Designing a nanobody against TonB from Achromobacter pestifer

The surface that the nanobody covers on the energy transducer TonB is made of the end of a helix, the loop that follows it, and the neighbouring strands. It mixes charged side chains with small nonpolar patches and exposed backbone. All structures and outcomes described here come from computation, and none has been verified by experiment.

The target sequence is MAYAGQVKARIETALSTLDDTVTQRLRAAEPQAGAAQSWVARVWVDRHGTLSGLELDEQAGSAVERELRALLVGMPIGESPPEKLRLPIIMRLDWTEAPPPGNAEGTPPVVPH

The starting nanobody is EVQLAESGGGLVEPGGSLRLSCAASGRGVIFDYMGWGRQAPGKQRELVATINLGGIAYYVDSVKGRFTISRDNAKNTVYLQMNSLKPEDTAVYYCNANASRRGEPPEESWGQGTQVTVSS

Backbone model:
Amino acid sequence: MAYAGQVKARIETALSTLDDTVTQRLRAAEPQAGAAQSWVARVWVDRHGTLSGLELDEQAGSAVERELRALLVGMPIGESPPEKLRLPIIMRLDWTEAPPPGNAEGTPPVVPH
Amino acid sequence: EVQLAESGGGLVEPGGSLRLSCAASGRGVIFDYMGWGRQAPGKQRELVATINLGGIAYYVDSVKGRFTISRDNAKNTVYLQMNSLKPEDTAVYYCNANASRRGEPPEESWGQGTQVTVSS
Repeated sequence: MAYAGQVKARIETALSTLDDTVTQRLRAAEPQAGAAQSWVARVWVDRHGTLSGLELDEQAGSAVERELRALLVGMPIGESPPEKLRLPIIMRLDWTEAPPPGNAEGTPPVVPH
Repeated sequence: EVQLAESGGGLVEPGGSLRLSCAASGRGVIFDYMGWGRQAPGKQRELVATINLGGIAYYVDSVKGRFTISRDNAKNTVYLQMNSLKPEDTAVYYCNANASRRGEPPEESWGQGTQVTVSS
């Protein structure tokens, strides 16, 4: 499973570096607000080492799946898969957004322009 | 069945520019990423640039800074703006698309190709 672990790590690295806009869309798409963000995913990688497909279990909701596909599919993994790799790879993906500030007072004002 | 329609090739002097276009169609598929490959005479086909649904682009080093890939998701159309063209860019350029249906392996498709020639 060494290759599958590399794919998972690459995906979770990408999930850990999301900008605020993508983070807000994922948060809004999650069916249970405030729950830990964890998904069971089916992942395909092509012979060039590119993430070629991604599906989640239906309980994650189609909006979350669409956001993750738009973000992740087309991403290079780095190494080509072994020829005997079974596809799809089934994995659990964990996403932990940055914890909120301990005191959220003084939210910066939104400046027009 | 996926169909890809390329256009925009031609003859241009070194330092010139060309813009390639490719429209993709297929019943019941999502084009998660689209891109361009090229095949120079006597060489293997290579991927040049890809762009996913989210607009994230990837390039081979030889074209970075000179080529820009973009897509119109409403039209399933991908574009390659090629600037600062060199004789080494001479090749047949092929549209590439990754099409998927839920529950099925993704399917890679290639277009018929459009000739780009950079010559003084």

Residues are numbered sequentially along each chain, not by an antibody scheme. The nanobody's three binding loops are called CDR1, CDR2 and CDR3.

The first design has asparagine in place of Leu53 in CDR2 and tyrosine in place of Arg102 in CDR3. Leu53 rests on the target's Ala70, while Arg102 lies against its Glu55, hydrogen-bonds to its Leu56 backbone and forms a salt bridge with its Glu65. Set against the starting design, this variant is predicted to be a much weaker binder. It has no reliable bound position. Losing either the nonpolar contact or the charge pair could be responsible.

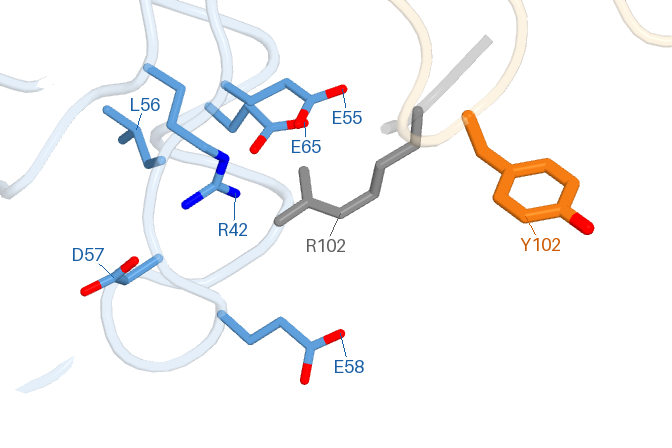
Tyrosine (orange) in place of Arg102 (gray), laid onto the earlier pose, with target residues including Glu55, Leu56 and Glu65 in blue. Dashes in these pictures mark polar contacts in a single prediction; the text goes by what most predictions agree on, which may be fewer bonds.

The next design has methionine in place of Pro106, a CDR3 residue that sits against the target's Trp44 and Ser52. With this replacement, predicted binding weakens. The nanobody can no longer be placed with confidence, perhaps because the proline ring both fits against the tryptophan and stiffens the loop.

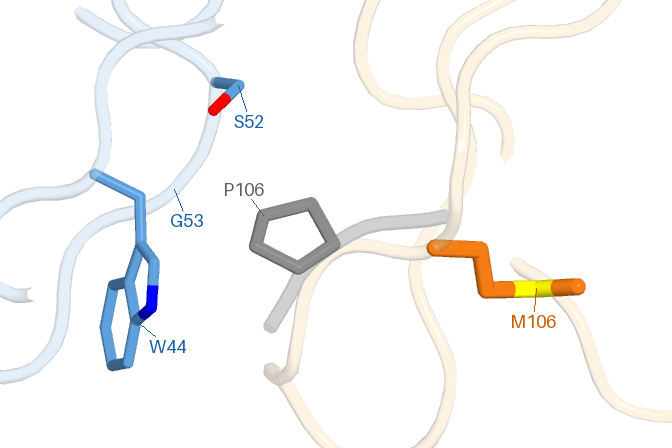
Methionine in place of Pro106, beside the target's Trp44 and Ser52.

Phenylalanine in place of Ala99 alters a CDR3 position that has no lasting contact with the target. The variant looks like a better binder in the model, and becomes the best design so far. Phe99 makes no lasting contact either, but the nanobody's Thr50 and Tyr58 gain hydrogen bonds to the target's backbone at Gly74 and Leu71, respectively, and Tyr58 also settles on Gly74. The effect seems indirect, possibly through the shape of the loops.

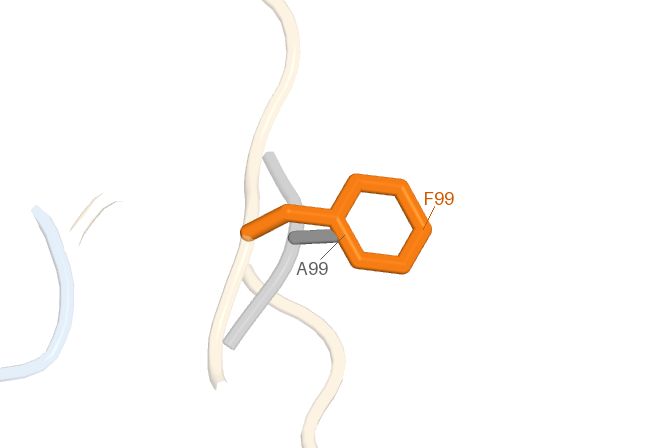
Phenylalanine in place of Ala99, with no target residue near enough to draw.

Keeping Phe99, a further design has valine in place of both Ile56, which touches the target's Leu71 from CDR2, and Pro106, which touches its Trp44 and Ser52. The computed outcome is a large loss in engagement of the target. No dependable pose emerges. This fits a preference for proline at 106, though shortening Ile56 may also contribute.

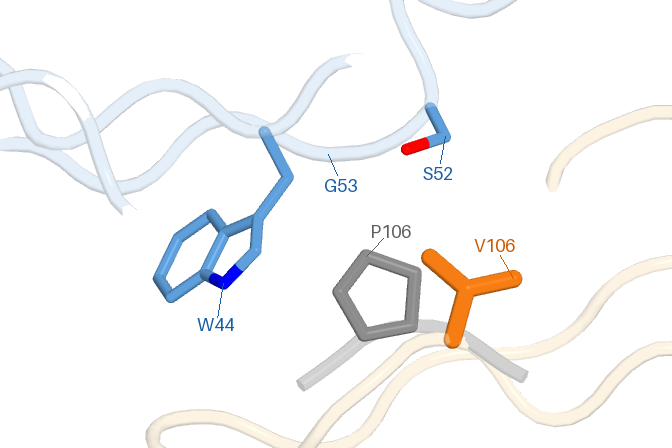
Valine in place of Pro106, beside the target's Trp44 and Ser52.

In CDR2, Tyr58 hydrogen-bonds to the target's Leu71 backbone and lies across its Gly74, Met75 and Pro76. With phenylalanine in place of Tyr58, the variant is expected to bind about as well as the best design so far, which is retained. The ring keeps all three packing partners, and the nanobody's Glu108 gains a hydrogen bond to the target's His48. The hydroxyl appears dispensable.

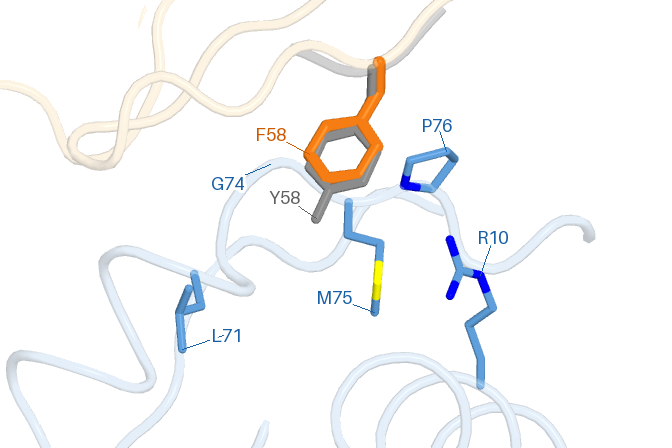
Phenylalanine in place of Tyr58, with the target's Leu71, Gly74, Met75 and Pro76.

Asparagine in place of Tyr58 puts a small amide where that ring lies on the target's loop. Modelled binding weakens. Asn58 makes no steady contact, and the nanobody also loses the bond from Thr50 to the target's Gly74 and a salt bridge from Glu108 to the target's Arg47. The amide is probably too short and polar to cover this patch.

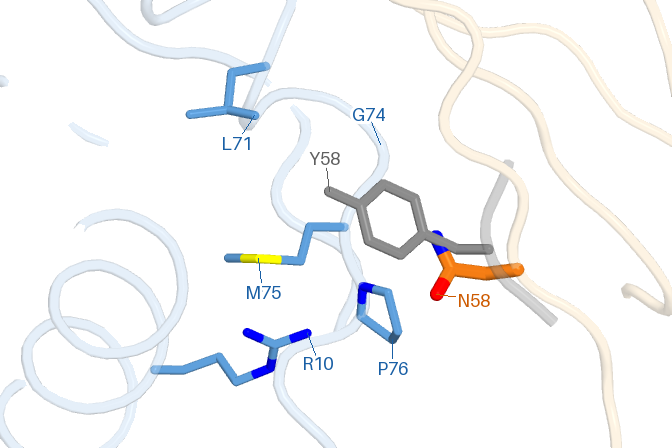
Asparagine in place of Tyr58, with the target's Gly74, Met75 and Pro76.

Arginine in place of Glu104 reverses the charge of a CDR3 residue that only grazes the target's Trp44 and Glu55. In the prediction, this looks like neither a better nor a worse binder, and it is not kept. Arginine is just as peripheral, which may be why the charge matters little.

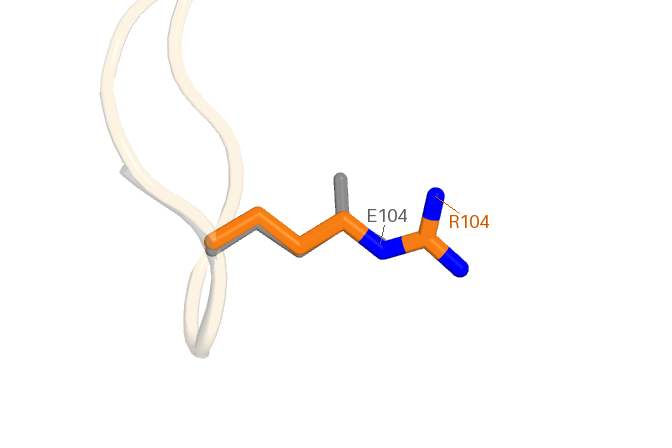
Arginine in place of Glu104, with no target residue near enough to draw.

Also in CDR3, Asn98 now only brushes the target's Ser52 and Val73. The predicted outcome of methionine in place of Asn98 is a loss of binding. Methionine does pack against Ser52, so the contacts alone do not explain the decline.

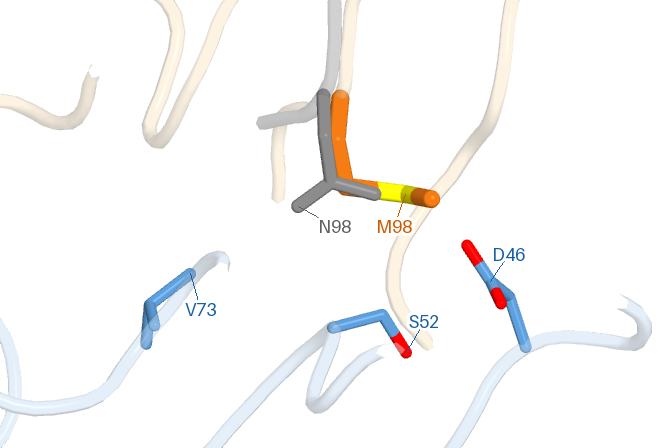
Methionine in place of Asn98, with the target's Asp46, Ser52 and Val73.

The next design has threonine in place of Asn52, whose amide reaches from CDR2 to hydrogen-bond with the target's backbone at Ala70, Leu71 and Val73. Set against the best design so far, it is predicted to be a much stronger binder, and it takes over that role. Threonine keeps only the bond to Ala70 but adds packing on the target's Gly74. The nanobody's Tyr33 gains contact with the target's Ser52 and its Glu108 bonds to the target's His48, while Tyr58 gives up its hydrogen bond. A compact side chain with both a hydroxyl and a methyl group may fit the helix end more closely, even with fewer hydrogen bonds.

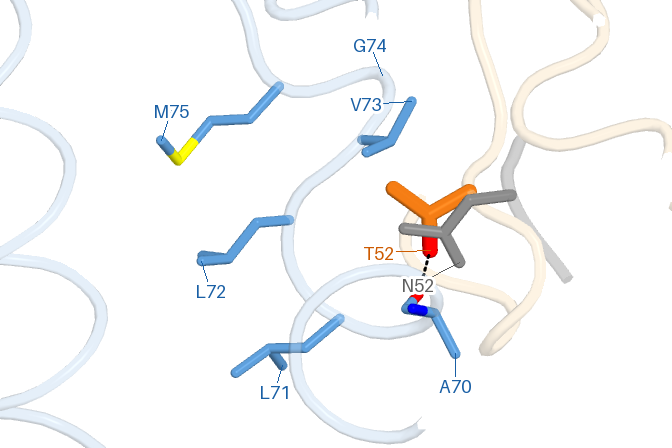
Threonine in place of Asn52, with the target's residues from Ala70 to Met75.

To Phe99 and Thr52, the following design adds isoleucine in place of Val29 and methionine in place of Gly54. Val29, in CDR1, has no lasting target contact, and Gly54, in CDR2, shares a backbone hydrogen bond with the target's Ala70. With the pair, predicted binding improves, and both are carried forward. Ile29 stays clear of the target, whereas Met54 keeps the backbone bond and spreads over the target's Val22, Ala70 and Leu71. The nanobody's Leu53 gains its own backbone bond to Ala70, and its Arg102 packs against the target's Glu65. Covering a nonpolar patch is a plausible reason for the gain, although neither replacement is tested alone.

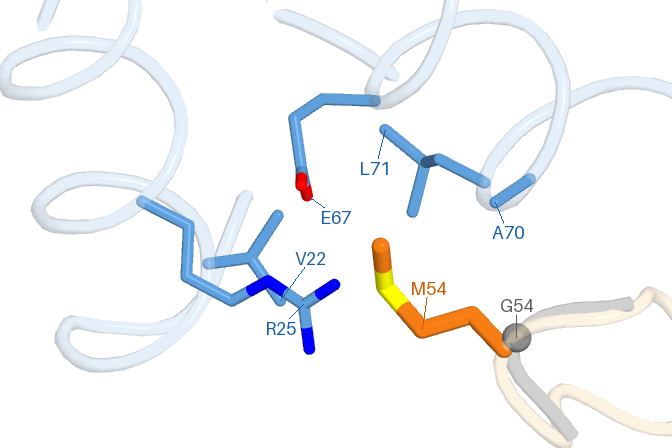
Methionine in place of Gly54, with the target's Val22, Ala70 and Leu71.

At this stage the nanobody's Ile56 has only slight contact with the target's Leu71. With methionine in place of Ile56, the modelled variant looks equivalent and is set aside. Methionine packs on Leu71 and Thr52 reaches the target's Val73, but Ser100 loses its hydrogen bond to the target's Arg69 and Arg102 its packing on Glu65. These shifts may cancel.

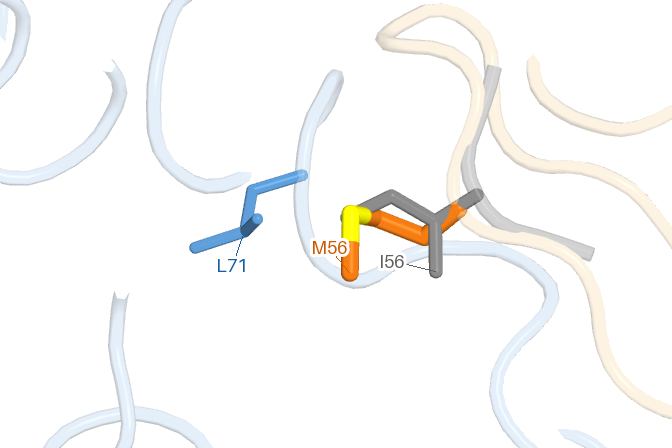
Methionine in place of Ile56, beside the target's Leu71.

Tyr33, in CDR1, hydrogen-bonds to the target's Asp46 and touches its Thr50, Ser52, Val73 and Gly74. The computed outcome of leucine in place of Tyr33 is a large loss of binding. Leucine touches only Gly74, the nanobody's Thr50 and Thr52 lose their bonds to the target's backbone, and its framework residue Leu47 leaves the target's His48. The branched side chain may fit poorly enough to displace its neighbours.

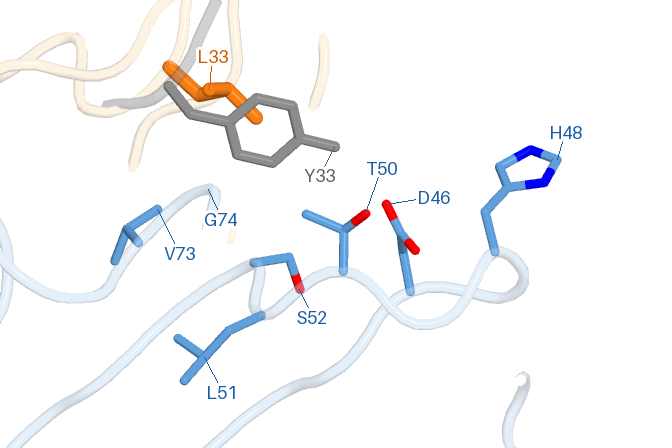
Leucine in place of Tyr33, with the target's Asp46, Thr50, Ser52, Val73 and Gly74.

Lysine in place of Tyr58 brings a flexible, charged chain to the site where the ring covers the target's Gly74, Met75 and Pro76. This variant is predicted to be a much weaker binder than the best design so far. Its position on the target is uncertain. Lysine offers no flat face, and the target's nearby Arg10 may repel it.

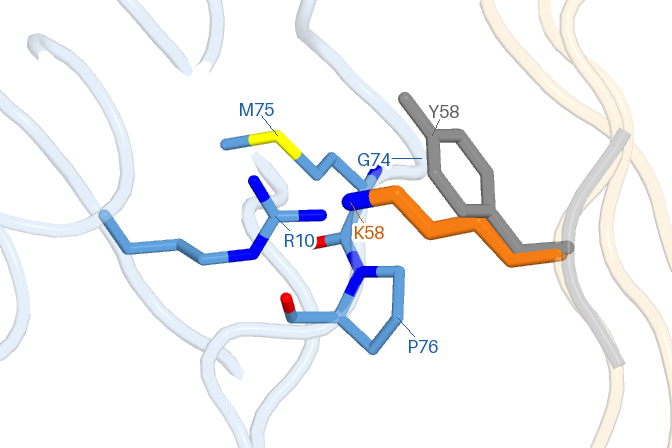
Lysine in place of Tyr58, laid onto the earlier pose, with the target's Arg10, Gly74, Met75 and Pro76.

Gly103, in CDR3, hydrogen-bonds through its backbone to the target's Glu55. With leucine in place of Gly103, predicted binding holds steady, and glycine is retained. The bond survives, presumably because it needs no particular side chain, although Arg102 loses its packing on the target's Glu65.

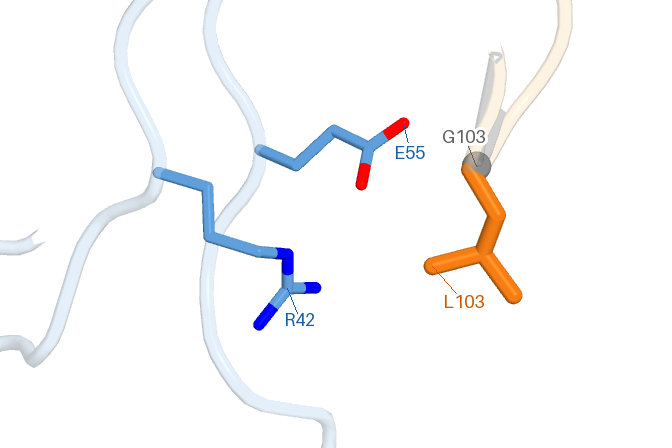
Leucine in place of Gly103, with the target's Arg42 and Glu55.

Another design has phenylalanine in place of Thr52, which now bonds to the target's Ala70 backbone and nestles against its Leu71 and Gly74. It looks like a far worse binder in the model. No convincing complex forms. The ring cannot supply the hydrogen bond and is probably too large for a space that accepts asparagine and favors threonine.

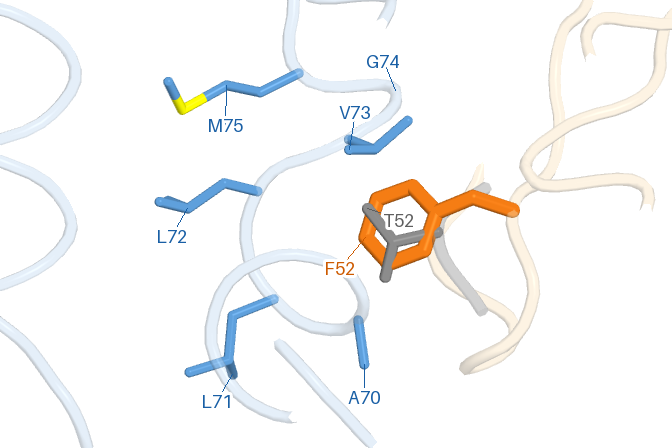
Phenylalanine in place of Thr52, with the target's Ala70, Leu71 and Gly74.

Asparagine in place of Asp32 neutralizes a CDR1 residue that forms a salt bridge with the target's Arg69 and touches its Val73. The expected outcome for binding is no change, and aspartate stays. The Val73 contact remains, while the salt bridge goes, as do contacts from the nanobody's Asn98, Ser100 and Arg102. This charge pair apparently contributes little on balance.

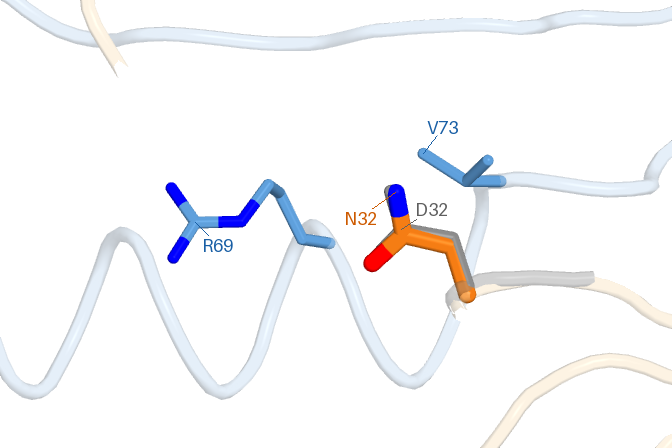
Asparagine in place of Asp32, with the target's Arg69 and Val73.

Isoleucine in place of Tyr58 offers the target's Gly74, Met75 and Pro76 a branched hydrocarbon instead of a ring. Set against the best design so far, the variant is predicted to bind much more weakly. Isoleucine reaches only Pro76, and Arg102 loses its packing on the target's Glu65. Nonpolar character alone seems insufficient without the breadth of an aromatic ring.

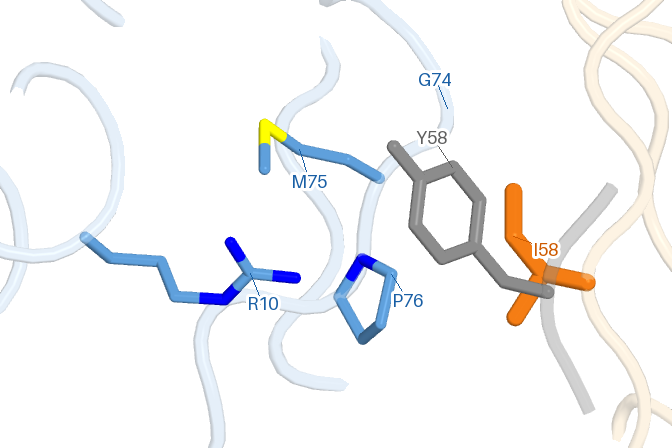
Isoleucine in place of Tyr58, with the target's Gly74, Met75 and Pro76.

Alanine in place of Tyr33 removes the ring and hydroxyl that reach from the target's Asp46 to its Gly74. Modelled binding holds steady, and tyrosine is retained. Alanine touches only the target's Val73, but unlike leucine it leaves the neighbouring contacts intact. This suggests that a poorly fitting side chain costs more here than an empty space.

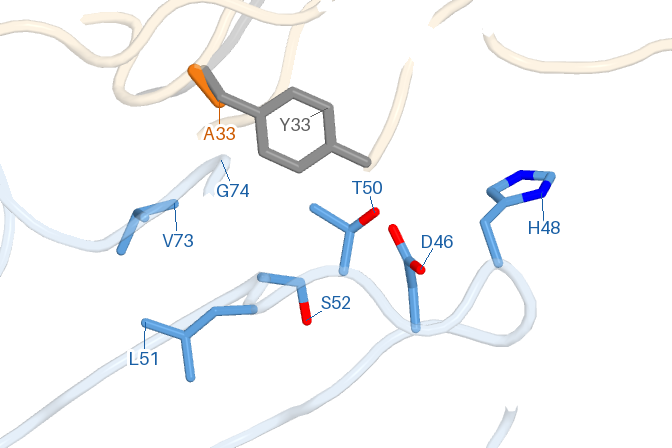
Alanine in place of Tyr33, with the target's Asp46, Ser52, Val73 and Gly74.

Glutamate in place of Tyr33 substitutes an acid for the side chain that bonds to the target's Asp46. The variant looks like a far worse binder in the prediction. It finds no trustworthy pose. Since alanine is tolerated, the likely cause is the added negative charge, close to Asp46 and partly shielded from water.

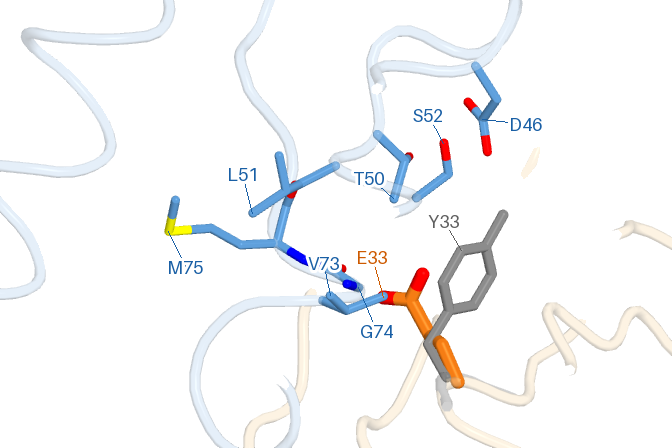
Glutamate in place of Tyr33, laid onto the earlier pose, with the target's Asp46, Thr50, Ser52 and Val73.

The best design overall has isoleucine in place of Val29, threonine in place of Asn52, methionine in place of Gly54 and phenylalanine in place of Ala99. It is predicted to bind much better than the starting nanobody, with a confidently modelled interface.

Its sequence is EVQLAESGGGLVEPGGSLRLSCAASGRGIIFDYMGWGRQAPGKQRELVATITLMGIAYYVDSVKGRFTISRDNAKNTVYLQMNSLKPEDTAVYYCNANFSRRGEPPEESWGQGTQVTVSS

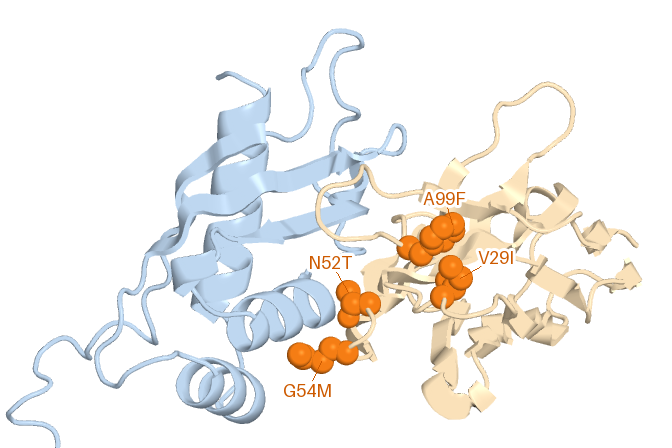
The final complex, with the target in pale blue, the nanobody in pale orange and the side chains that differ from the start as orange spheres.

The predictions favor a binder whose CDR2 fits closely against the target's stretch from Ala70 to Pro76. On the nanobody, this means a small hydrogen-bonding residue at 52, preferably threonine, and an aromatic ring at 58, either tyrosine or phenylalanine. Methionine at 54, covering the target's Val22, Ala70 and Leu71, is favored in combination with Ile29, and phenylalanine at 99 seems to help indirectly. Proline at 106 and asparagine at 98 are worth keeping, as are Leu53 and Arg102, though these two are only tested together. Position 33 accepts tyrosine or alanine, and positions 32, 56, 103 and 104 each tolerate the single replacement tried alone there. The predictions disfavor a bulky ring at 52, asparagine, lysine or isoleucine at 58, leucine or glutamate at 33, and methionine at 98 or 106.